# Changing a minibinder against a Myxococcota cell division inhibitor

The target is a cell division inhibitor from Myxococcota, possibly a single domain of it.

Target sequence: MPTFEKRTRIAATPEQVFAFHEAPDALERLTPPWEEVRIVEKSAGIGVGARVVMDTRLGPLWMRWVAEHTRYEKGRMFQDVQISGPFRRWEHTHQMDPDGEGGCWLVDHVEYALPVGALGALVAGRMVRRKLERMFDYRHELTQRICEGQR

Starting binder: MKKKKKLKELKKAIEEFLFMLAYFAMKLEQMRKKYKRAKKSGASKKKLKKLEKEIKDMGHSFLINAPLFLADIIKAAIRVLNGDDDDDKKR

This is the structural model for those sequences.
Amino acid sequence: MPTFEKRTRIAATPEQVFAFHEAPDALERLTPPWEEVRIVEKSAGIGVGARVVMDTRLGPLWMRWVAEHTRYEKGRMFQDVQISGPFRRWEHTHQMDPDGEGGCWLVDHVEYALPVGALGALVAGRMVRRKLERMFDYRHELTQRICEGQR
Amino acid sequence: MKKKKKLKELKKAIEEFLFMLAYFAMKLEQMRKKYKRAKKSGASKKKLKKLEKEIKDMGHSFLINAPLFLADIIKAAIRVLNGDDDDDKKR
Repeated sequence: MPTFEKRTRIAATPEQVFAFHEAPDALERLTPPWEEVRIVEKSAGIGVGARVVMDTRLGPLWMRWVAEHTRYEKGRMFQDVQISGPFRRWEHTHQMDPDGEGGCWLVDHVEYALPVGALGALVAGRMVRRKLERMFDYRHELTQRICEGQR
Repeated sequence: MKKKKKLKELKKAIEEFLFMLAYFAMKLEQMRKKYKRAKKSGASKKKLKKLEKEIKDMGHSFLINAPLFLADIIKAAIRVLNGDDDDDKKR
């Protein structure tokens, strides 16, 4: 089962980093500018049961993605899963762990299953991993810049 | 240098095509299973026709998109084979 993880140290408290992710415009801000994404609908907040409906693009194809939030621990973590979309399975965990020095480890962990068979998983899996890497590099750099700038 | 970039673009086009194929196969598989479950549970004729229309629309979407993805592969392959990757010399 493929997994992706990115871990970044941020010189801001876990509560500050969490609050950045909980802001009403967080999804829009955390979407990289090179991604063609249309947010169709979203619930207020990121609490359990909150949903996001969006369209995302692969070449000329628009794919509907519906995600639902499944776990929430204020100031520490939240989790969402794909209800419907381009993967067979998608589970994304956000963690904001104290670093022991007043700062935070921002951890994004994704467990996913591709729609492809074994051969296609080898080829298309590299594409997916590269896209996730680029996306989370962007997200972590933005989060770090904003949260550390609020000092 | 430029040839390496063109090969990268070709690989990307092929990867996207393969993902697109798998995406449609998965969606049609899911829709077919949903139809079978609805039929087995005695769903109305109206509901079954709606599910059939959704399957047909997905098939139509595949027929529209598959040639577009294939065209991207062909364009990328032609650029690699024709050596048009020496952009610096043609300006």

All structures and binding outcomes here are computed, and none has been measured.

## Glu15Gly+Asn65Thr

Glu15Gly+Asn65Thr is predicted to be deleterious relative to the reference, the best design so far, which here is the starting binder. In the binder's first helix, Glu15 lies against target Val123 and Met127 and forms a salt bridge with Arg130. Glycine loses the bridge and most of the packing, a plausible cost. In the second helix, Thr65 keeps asparagine's contact with target Leu61.

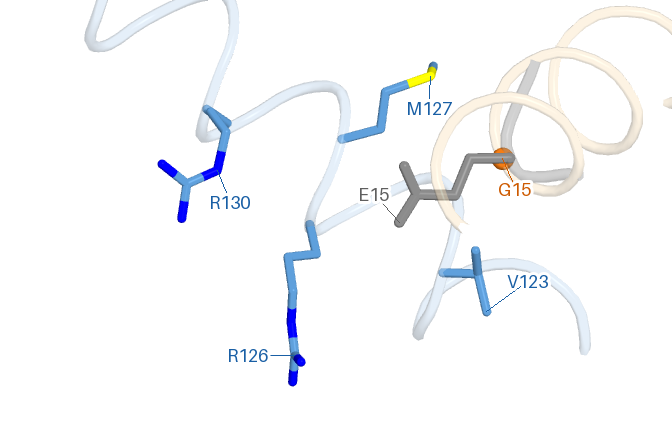
Glu15Gly near target Val123, Met127 and Arg130, with the old side chain gray, the new one orange and target residues blue. Here and below, any dashes link polar atoms that lie close in one sampled model; the description keeps to bonds found in a majority of the models.

## Glu15Trp+Lys27Thr

Predicted affinity is much lower for Glu15Trp+Lys27Thr. The mutant cannot be placed reliably on the target, so explanations are tentative. Tryptophan gives up the salt bridge and may crowd the target helix bearing Val123 and Met127, whereas the replaced Lys27 only grazes target Ser84 and Gly85.

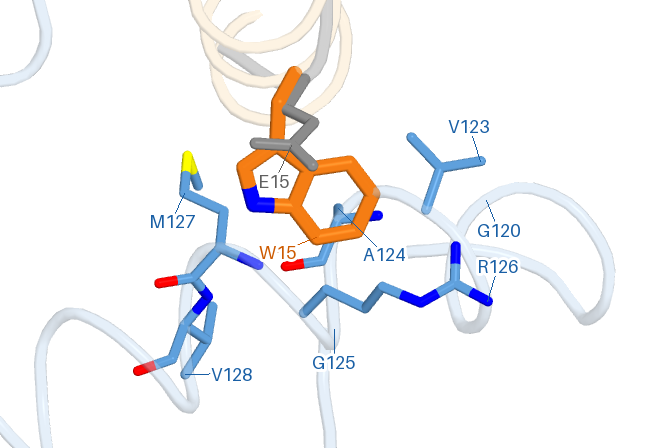
Glu15Trp overlaid on the reference pose, near target Val123, Ala124 and Met127.

## Ala22Val+Glu29Gly+Ser61Thr

Ala22Val+Glu29Gly+Ser61Thr is predicted to be strongly deleterious. No dependable binding mode emerges. Binder Ala22 rests against target loop residues Pro115 and Val116, where branched valine may not fit. Gly29 cannot form glutamate's salt bridge with target Arg88, while binder Ser61 has little contact to lose.

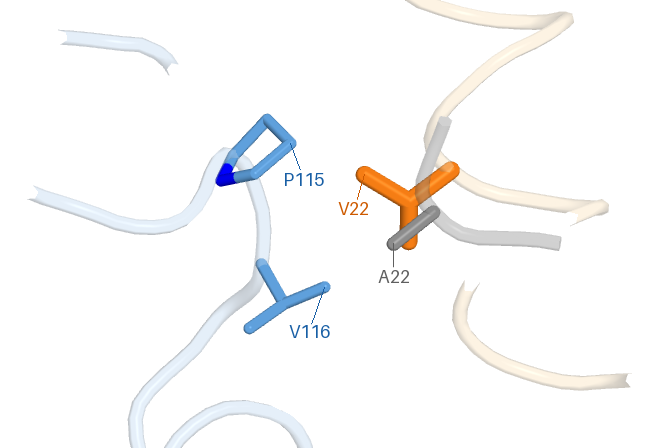
Ala22Val beside target Pro115 and Val116.

## Phe24Val+Glu29Leu

With Phe24Val+Glu29Leu, predicted affinity falls sharply. In the reference, Phe24 covers target Leu61 and Glu29 pairs with target Arg88, but neither replacement keeps a stable contact. Valine is probably too short, and leucine has no charge to offer arginine.

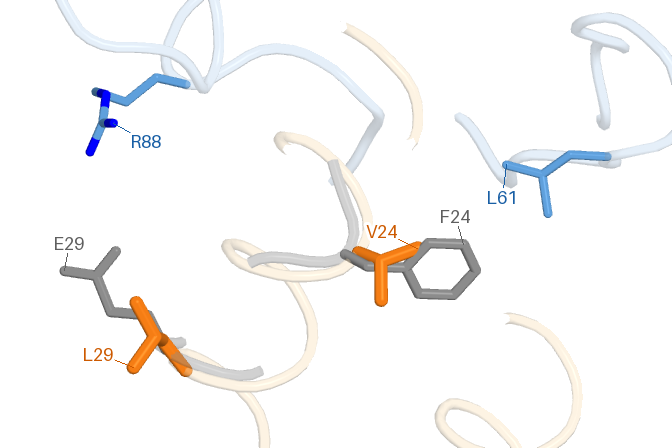
Phe24Val and Glu29Leu with target Leu61 and Arg88.

## Tyr23Phe+Glu29Gly+Phe69Met

The mutant Tyr23Phe+Glu29Gly+Phe69Met has much lower predicted affinity. Its placement is uncertain. It removes the hydroxyl of Tyr23, which sits among target Leu61, Met63 and Pro86, the charge of Glu29, and the ring of Phe69, which covers target Leu58, Pro60 and Leu61. These effects cannot be separated.

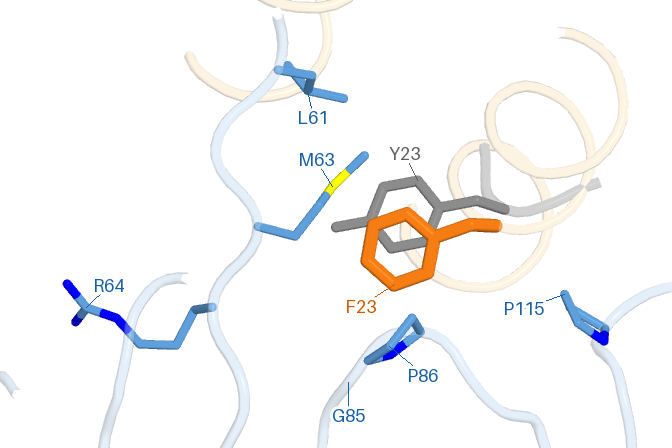
Tyr23Phe among target Leu61, Met63 and Pro86.

## Glu15Tyr+Tyr23Thr+Met26Gln

Glu15Tyr+Tyr23Thr+Met26Gln is predicted to be highly deleterious. The complex is too uncertain to assign new contacts. Binder Met26 normally nestles against target Pro86, Phe87, Arg88 and Pro115, a largely nonpolar patch that may suit glutamine poorly. The mutant also shortens position 23 and adds bulk at 15.

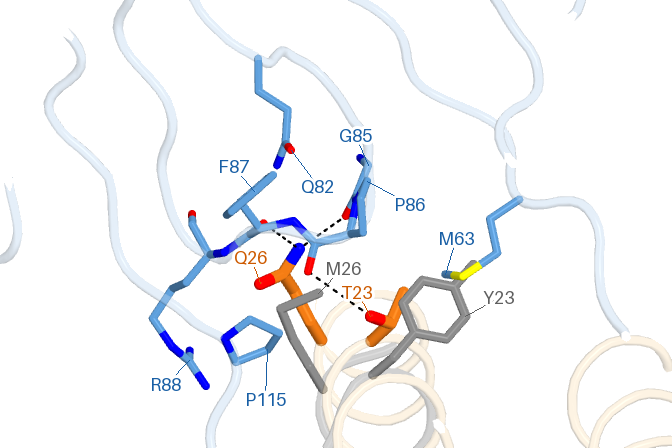
Met26Gln and Tyr23Thr near target Met63, Pro86, Phe87 and Pro115.

## Phe19Glu+Phe69Thr

Predicted affinity drops steeply with Phe19Glu+Phe69Thr. No convincing pose remains. Binder Phe19 occupies a hydrophobic pocket lined by target Leu58, Pro86, Pro115, Ala124, Met127 and Val128, and burying a charge there is probably costly. Threonine also offers far less nonpolar surface than Phe69.

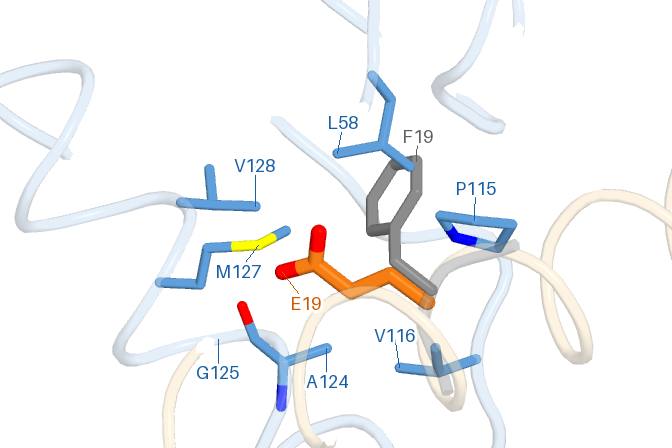
Phe19Glu superimposed on the reference pose, among target Leu58, Pro115, Met127 and Val128.

## Phe19Leu+Ala22Lys+Asn65Phe

Phe19Leu+Ala22Lys+Asn65Phe is predicted to be strongly deleterious. The binding mode is unresolved. Leucine may underfill the pocket around Phe19, while lysine brings length and charge to the snug site beside target Pro115 and Val116. Phe65 adds bulk near target Leu61.

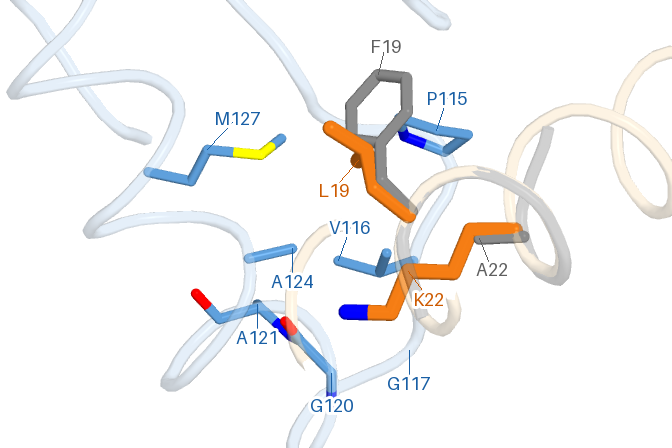
Phe19Leu and Ala22Lys overlaid on the reference pose, near target Pro115, Val116 and Ala124.

## Glu15Gly+Ala22Gly

Glu15Gly+Ala22Gly is predicted to be beneficial and becomes the reference. Both glycines make only light contact, but binder Phe19 now also reaches target Phe87 and Leu114. Trimming the side chains on either side may let its ring settle deeper.

The gain comes despite losing the salt bridges of binder positions 15 and 29 and bringing binder Lys12 close to the like-charged target Lys131. Glu15Gly also appears in the deleterious first mutant, so its effect may depend on its partner, and neither change earns the credit alone.

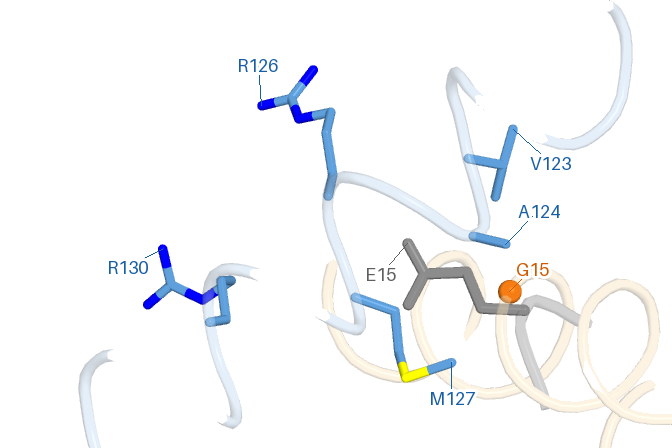
Glu15Gly facing target Val123, Ala124 and Met127.

## Gly15Tyr+Met26Trp+Asn65Trp

For Gly15Tyr+Met26Trp+Asn65Trp, predicted affinity is far lower. The mutant finds no reliable placement. Large rings now face target Val123, the patch around Pro86, and Leu61, and any of them could hold the surfaces apart.

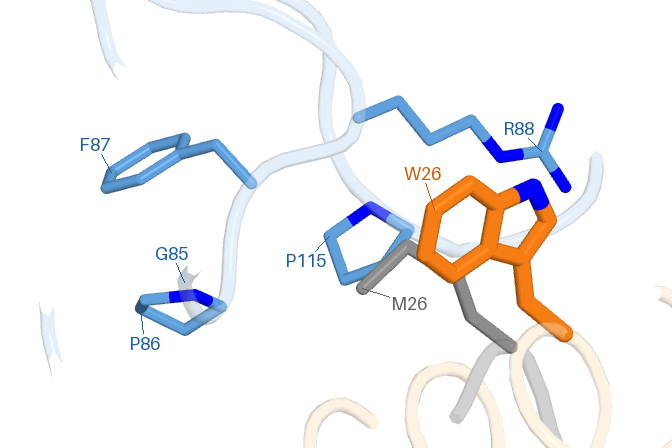
Met26Trp beside target Pro86, Phe87, Arg88 and Pro115.

## Phe24Leu+Phe69Gln

Phe24Leu+Phe69Gln is predicted to be highly deleterious. Leu24 loses phenylalanine's contact with target Leu61, and Gln69 keeps Pro60 but releases Leu58 and Leu61. Binder Met26 also leaves target Pro86. Binder Met20 gains contact with Leu61, apparently too little to replace two rings.

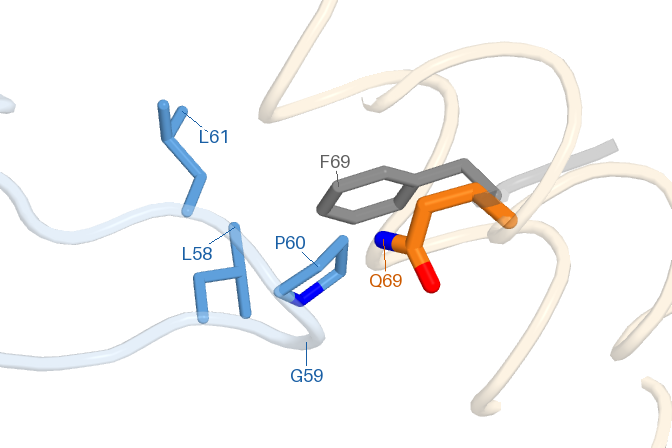
Phe69Gln beside target Leu58, Pro60 and Leu61.

## Ile14Leu+Lys27Phe+Asn65Gln

Predicted affinity is much lower with Ile14Leu+Lys27Phe+Asn65Gln. No trustworthy pose is available to explain it. In the reference, Ile14 meets target Val123, Asn65 meets Leu61, and Lys27 makes a hydrogen bond to Ser84 that a phenylalanine side chain cannot supply.

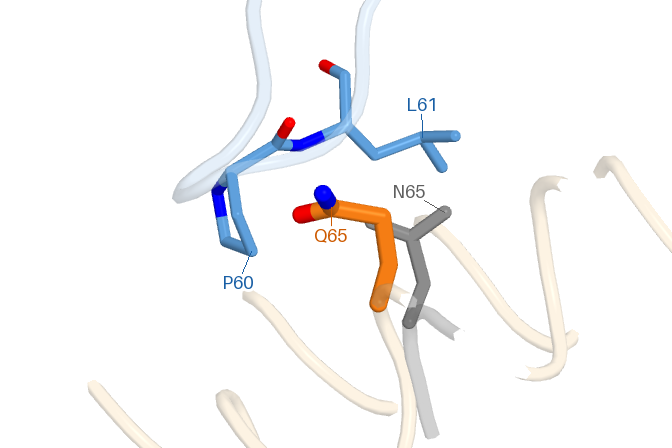
Asn65Gln superimposed on the reference pose, near target Pro60 and Leu61.

## Glu16Asp+Asn65His+Phe69Tyr

Glu16Asp+Asn65His+Phe69Tyr is predicted to be deleterious. The shorter Asp16 keeps target Leu58 but loses Met127. His65 adds Pro60, and Tyr69 gains a hydrogen bond to the Leu58 backbone while releasing Leu61. Binder Phe19 loses target Phe87 and Leu114, suggesting that the new contacts come at the expense of a well-filled pocket.

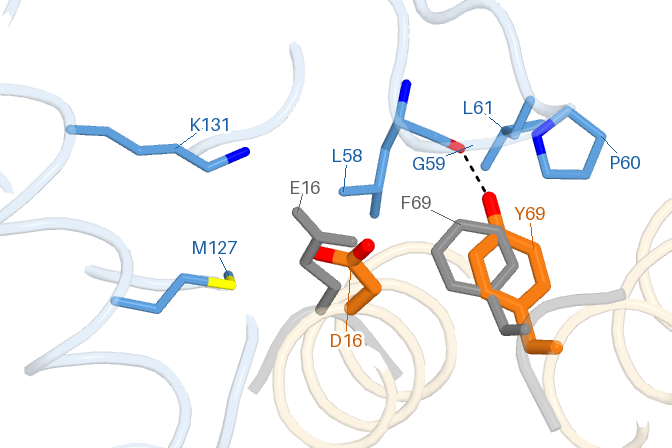
Phe69Tyr and Glu16Asp with target Leu58, Pro60, Leu61 and Met127.

## Asn65Thr+Phe69Gln+Lys89Glu

Asn65Thr+Phe69Gln+Lys89Glu lowers predicted affinity. Thr65 retains target Leu61, and binder loop position 89 has no lasting contact before or after. Gln69 again holds only target Pro60, with the same shifts at binder Met20 and Met26. The penalty is milder than for Phe24Leu+Phe69Gln, hinting that Phe24 matters, although the accompanying changes differ.

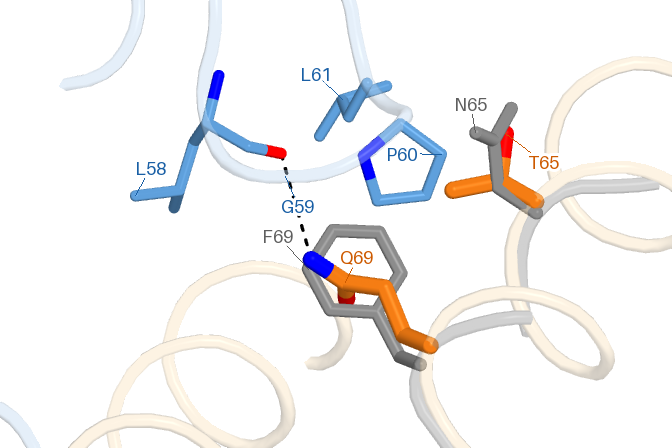
Phe69Gln and Asn65Thr near target Leu58, Pro60 and Leu61.

## Lys8Asp+Lys11Leu+Lys12Asp

Predicted affinity is higher for Lys8Asp+Lys11Leu+Lys12Asp, which is carried forward as the reference. Binder Lys8 and Lys12 had placed positive charges near target Arg130 and Lys131. Each aspartate instead forms salt bridges with both Arg126 and Arg130, and Leu11 leans on Arg126, where lysine only brushed Val123.

Binder Glu16 also gains target Lys131 and Glu29 recovers its bridge to Arg88, though Lys27 loses its hydrogen bond. Turning repulsion into attraction is the likely explanation, but the three changes are not tested separately.

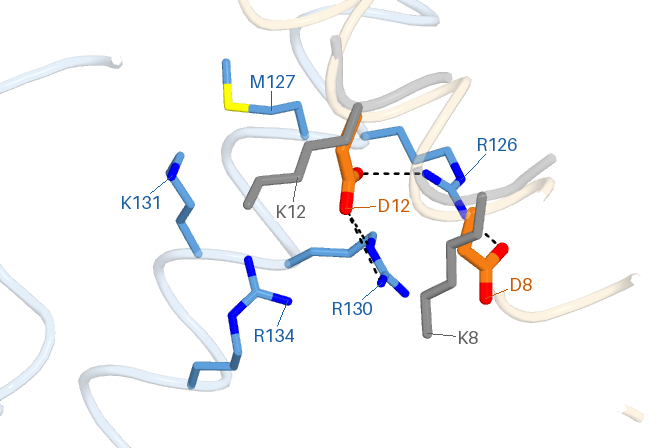
Lys12Asp and Lys8Asp facing target Arg126, Arg130 and Lys131.

## Met20Ile+Ser61Arg+Ile64Lys

Met20Ile+Ser61Arg+Ile64Lys is predicted to be neutral, so the reference stays. Ile20 meets target Leu61 more firmly than methionine does, and binder Arg61 reaches the backbone of target Trp62 with a hydrogen bond. Binder position 64 remains out of steady contact. Extra contacts do not necessarily raise predicted affinity.

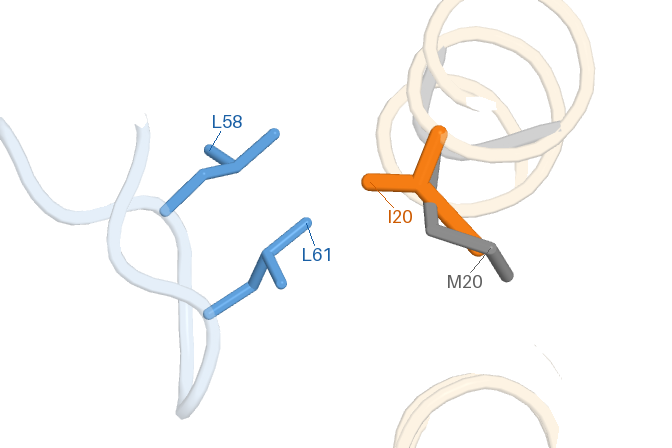
Met20Ile next to target Leu58 and Leu61.

## Asp8Leu+Phe24Asn

The mutant Asp8Leu+Phe24Asn has lower predicted affinity. Leu8 gives up both salt bridges and only skims target Arg130, while Asn24 loses target Leu61. Binder Met20 gains Leu61 and Lys27 regains its bond to target Ser84, but these seem not to offset the missing charge and ring.

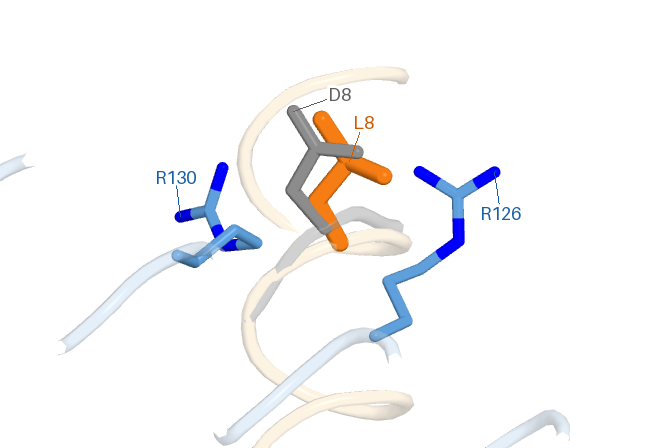
Asp8Leu near target Arg126 and Arg130.

## Phe69Met+Asp85Pro+Arg91Gln

Predicted affinity is essentially unchanged by Phe69Met+Asp85Pro+Arg91Gln, and the changes are not kept. Met69 holds target Leu58 and Pro60 but releases Leu61, which binder Met20 picks up. Binder loop positions 85 and 91 make no lasting contact. Unlike glutamine, methionine retains Leu58, suggesting that position 69 needs nonpolar bulk more than a ring.

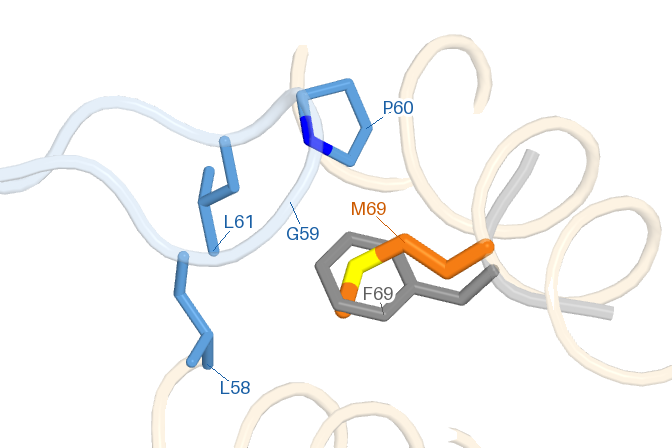
Phe69Met beside target Leu58, Pro60 and Leu61.

## What this target wants from a binder

The best design is Lys8Asp+Lys11Leu+Lys12Asp+Glu15Gly+Ala22Gly, with higher predicted affinity than the start and a confidently modelled interface.

Final binder: MKKKKKLDELLDAIGEFLFMLGYFAMKLEQMRKKYKRAKKSGASKKKLKKLEKEIKDMGHSFLINAPLFLADIIKAAIRVLNGDDDDDKKR

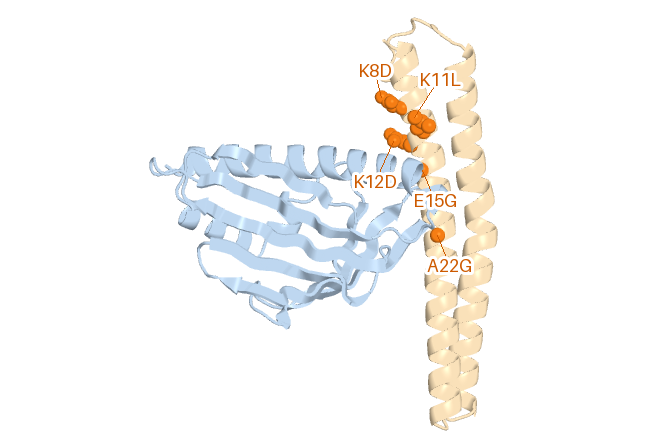
The final complex, with the target pale blue, the binder pale orange and side chains that differ from the start as orange spheres.

Because every mutant combines changes, preferences at single positions are inferences. The predictions favor a hydrophobic center, with binder Phe19 in the pocket between target Leu58, Pro115 and Met127, flanked by glycines at binder positions 15 and 22. Binder Tyr23 and Met26 cover the surface around target Pro86, while Phe24 and a large nonpolar residue at 69, phenylalanine or methionine, cover the target's Leu58 to Leu61 stretch.

Around that center, they favor acidic side chains facing the target's positive charges. Binder Asp8 and Asp12, with Leu11 alongside, meet Arg126 and Arg130. Glu16 pairs with Lys131, and Glu29 with Arg88, although one improved mutant lacks that last bridge.

The predictions argue against lysines at binder positions 8 and 12, bulky residues at 15 and 22, and smaller or polar replacements for Phe19, Tyr23 and Phe24. Polar residues at 26 and 69 also appear only in mutants with lower predicted affinity.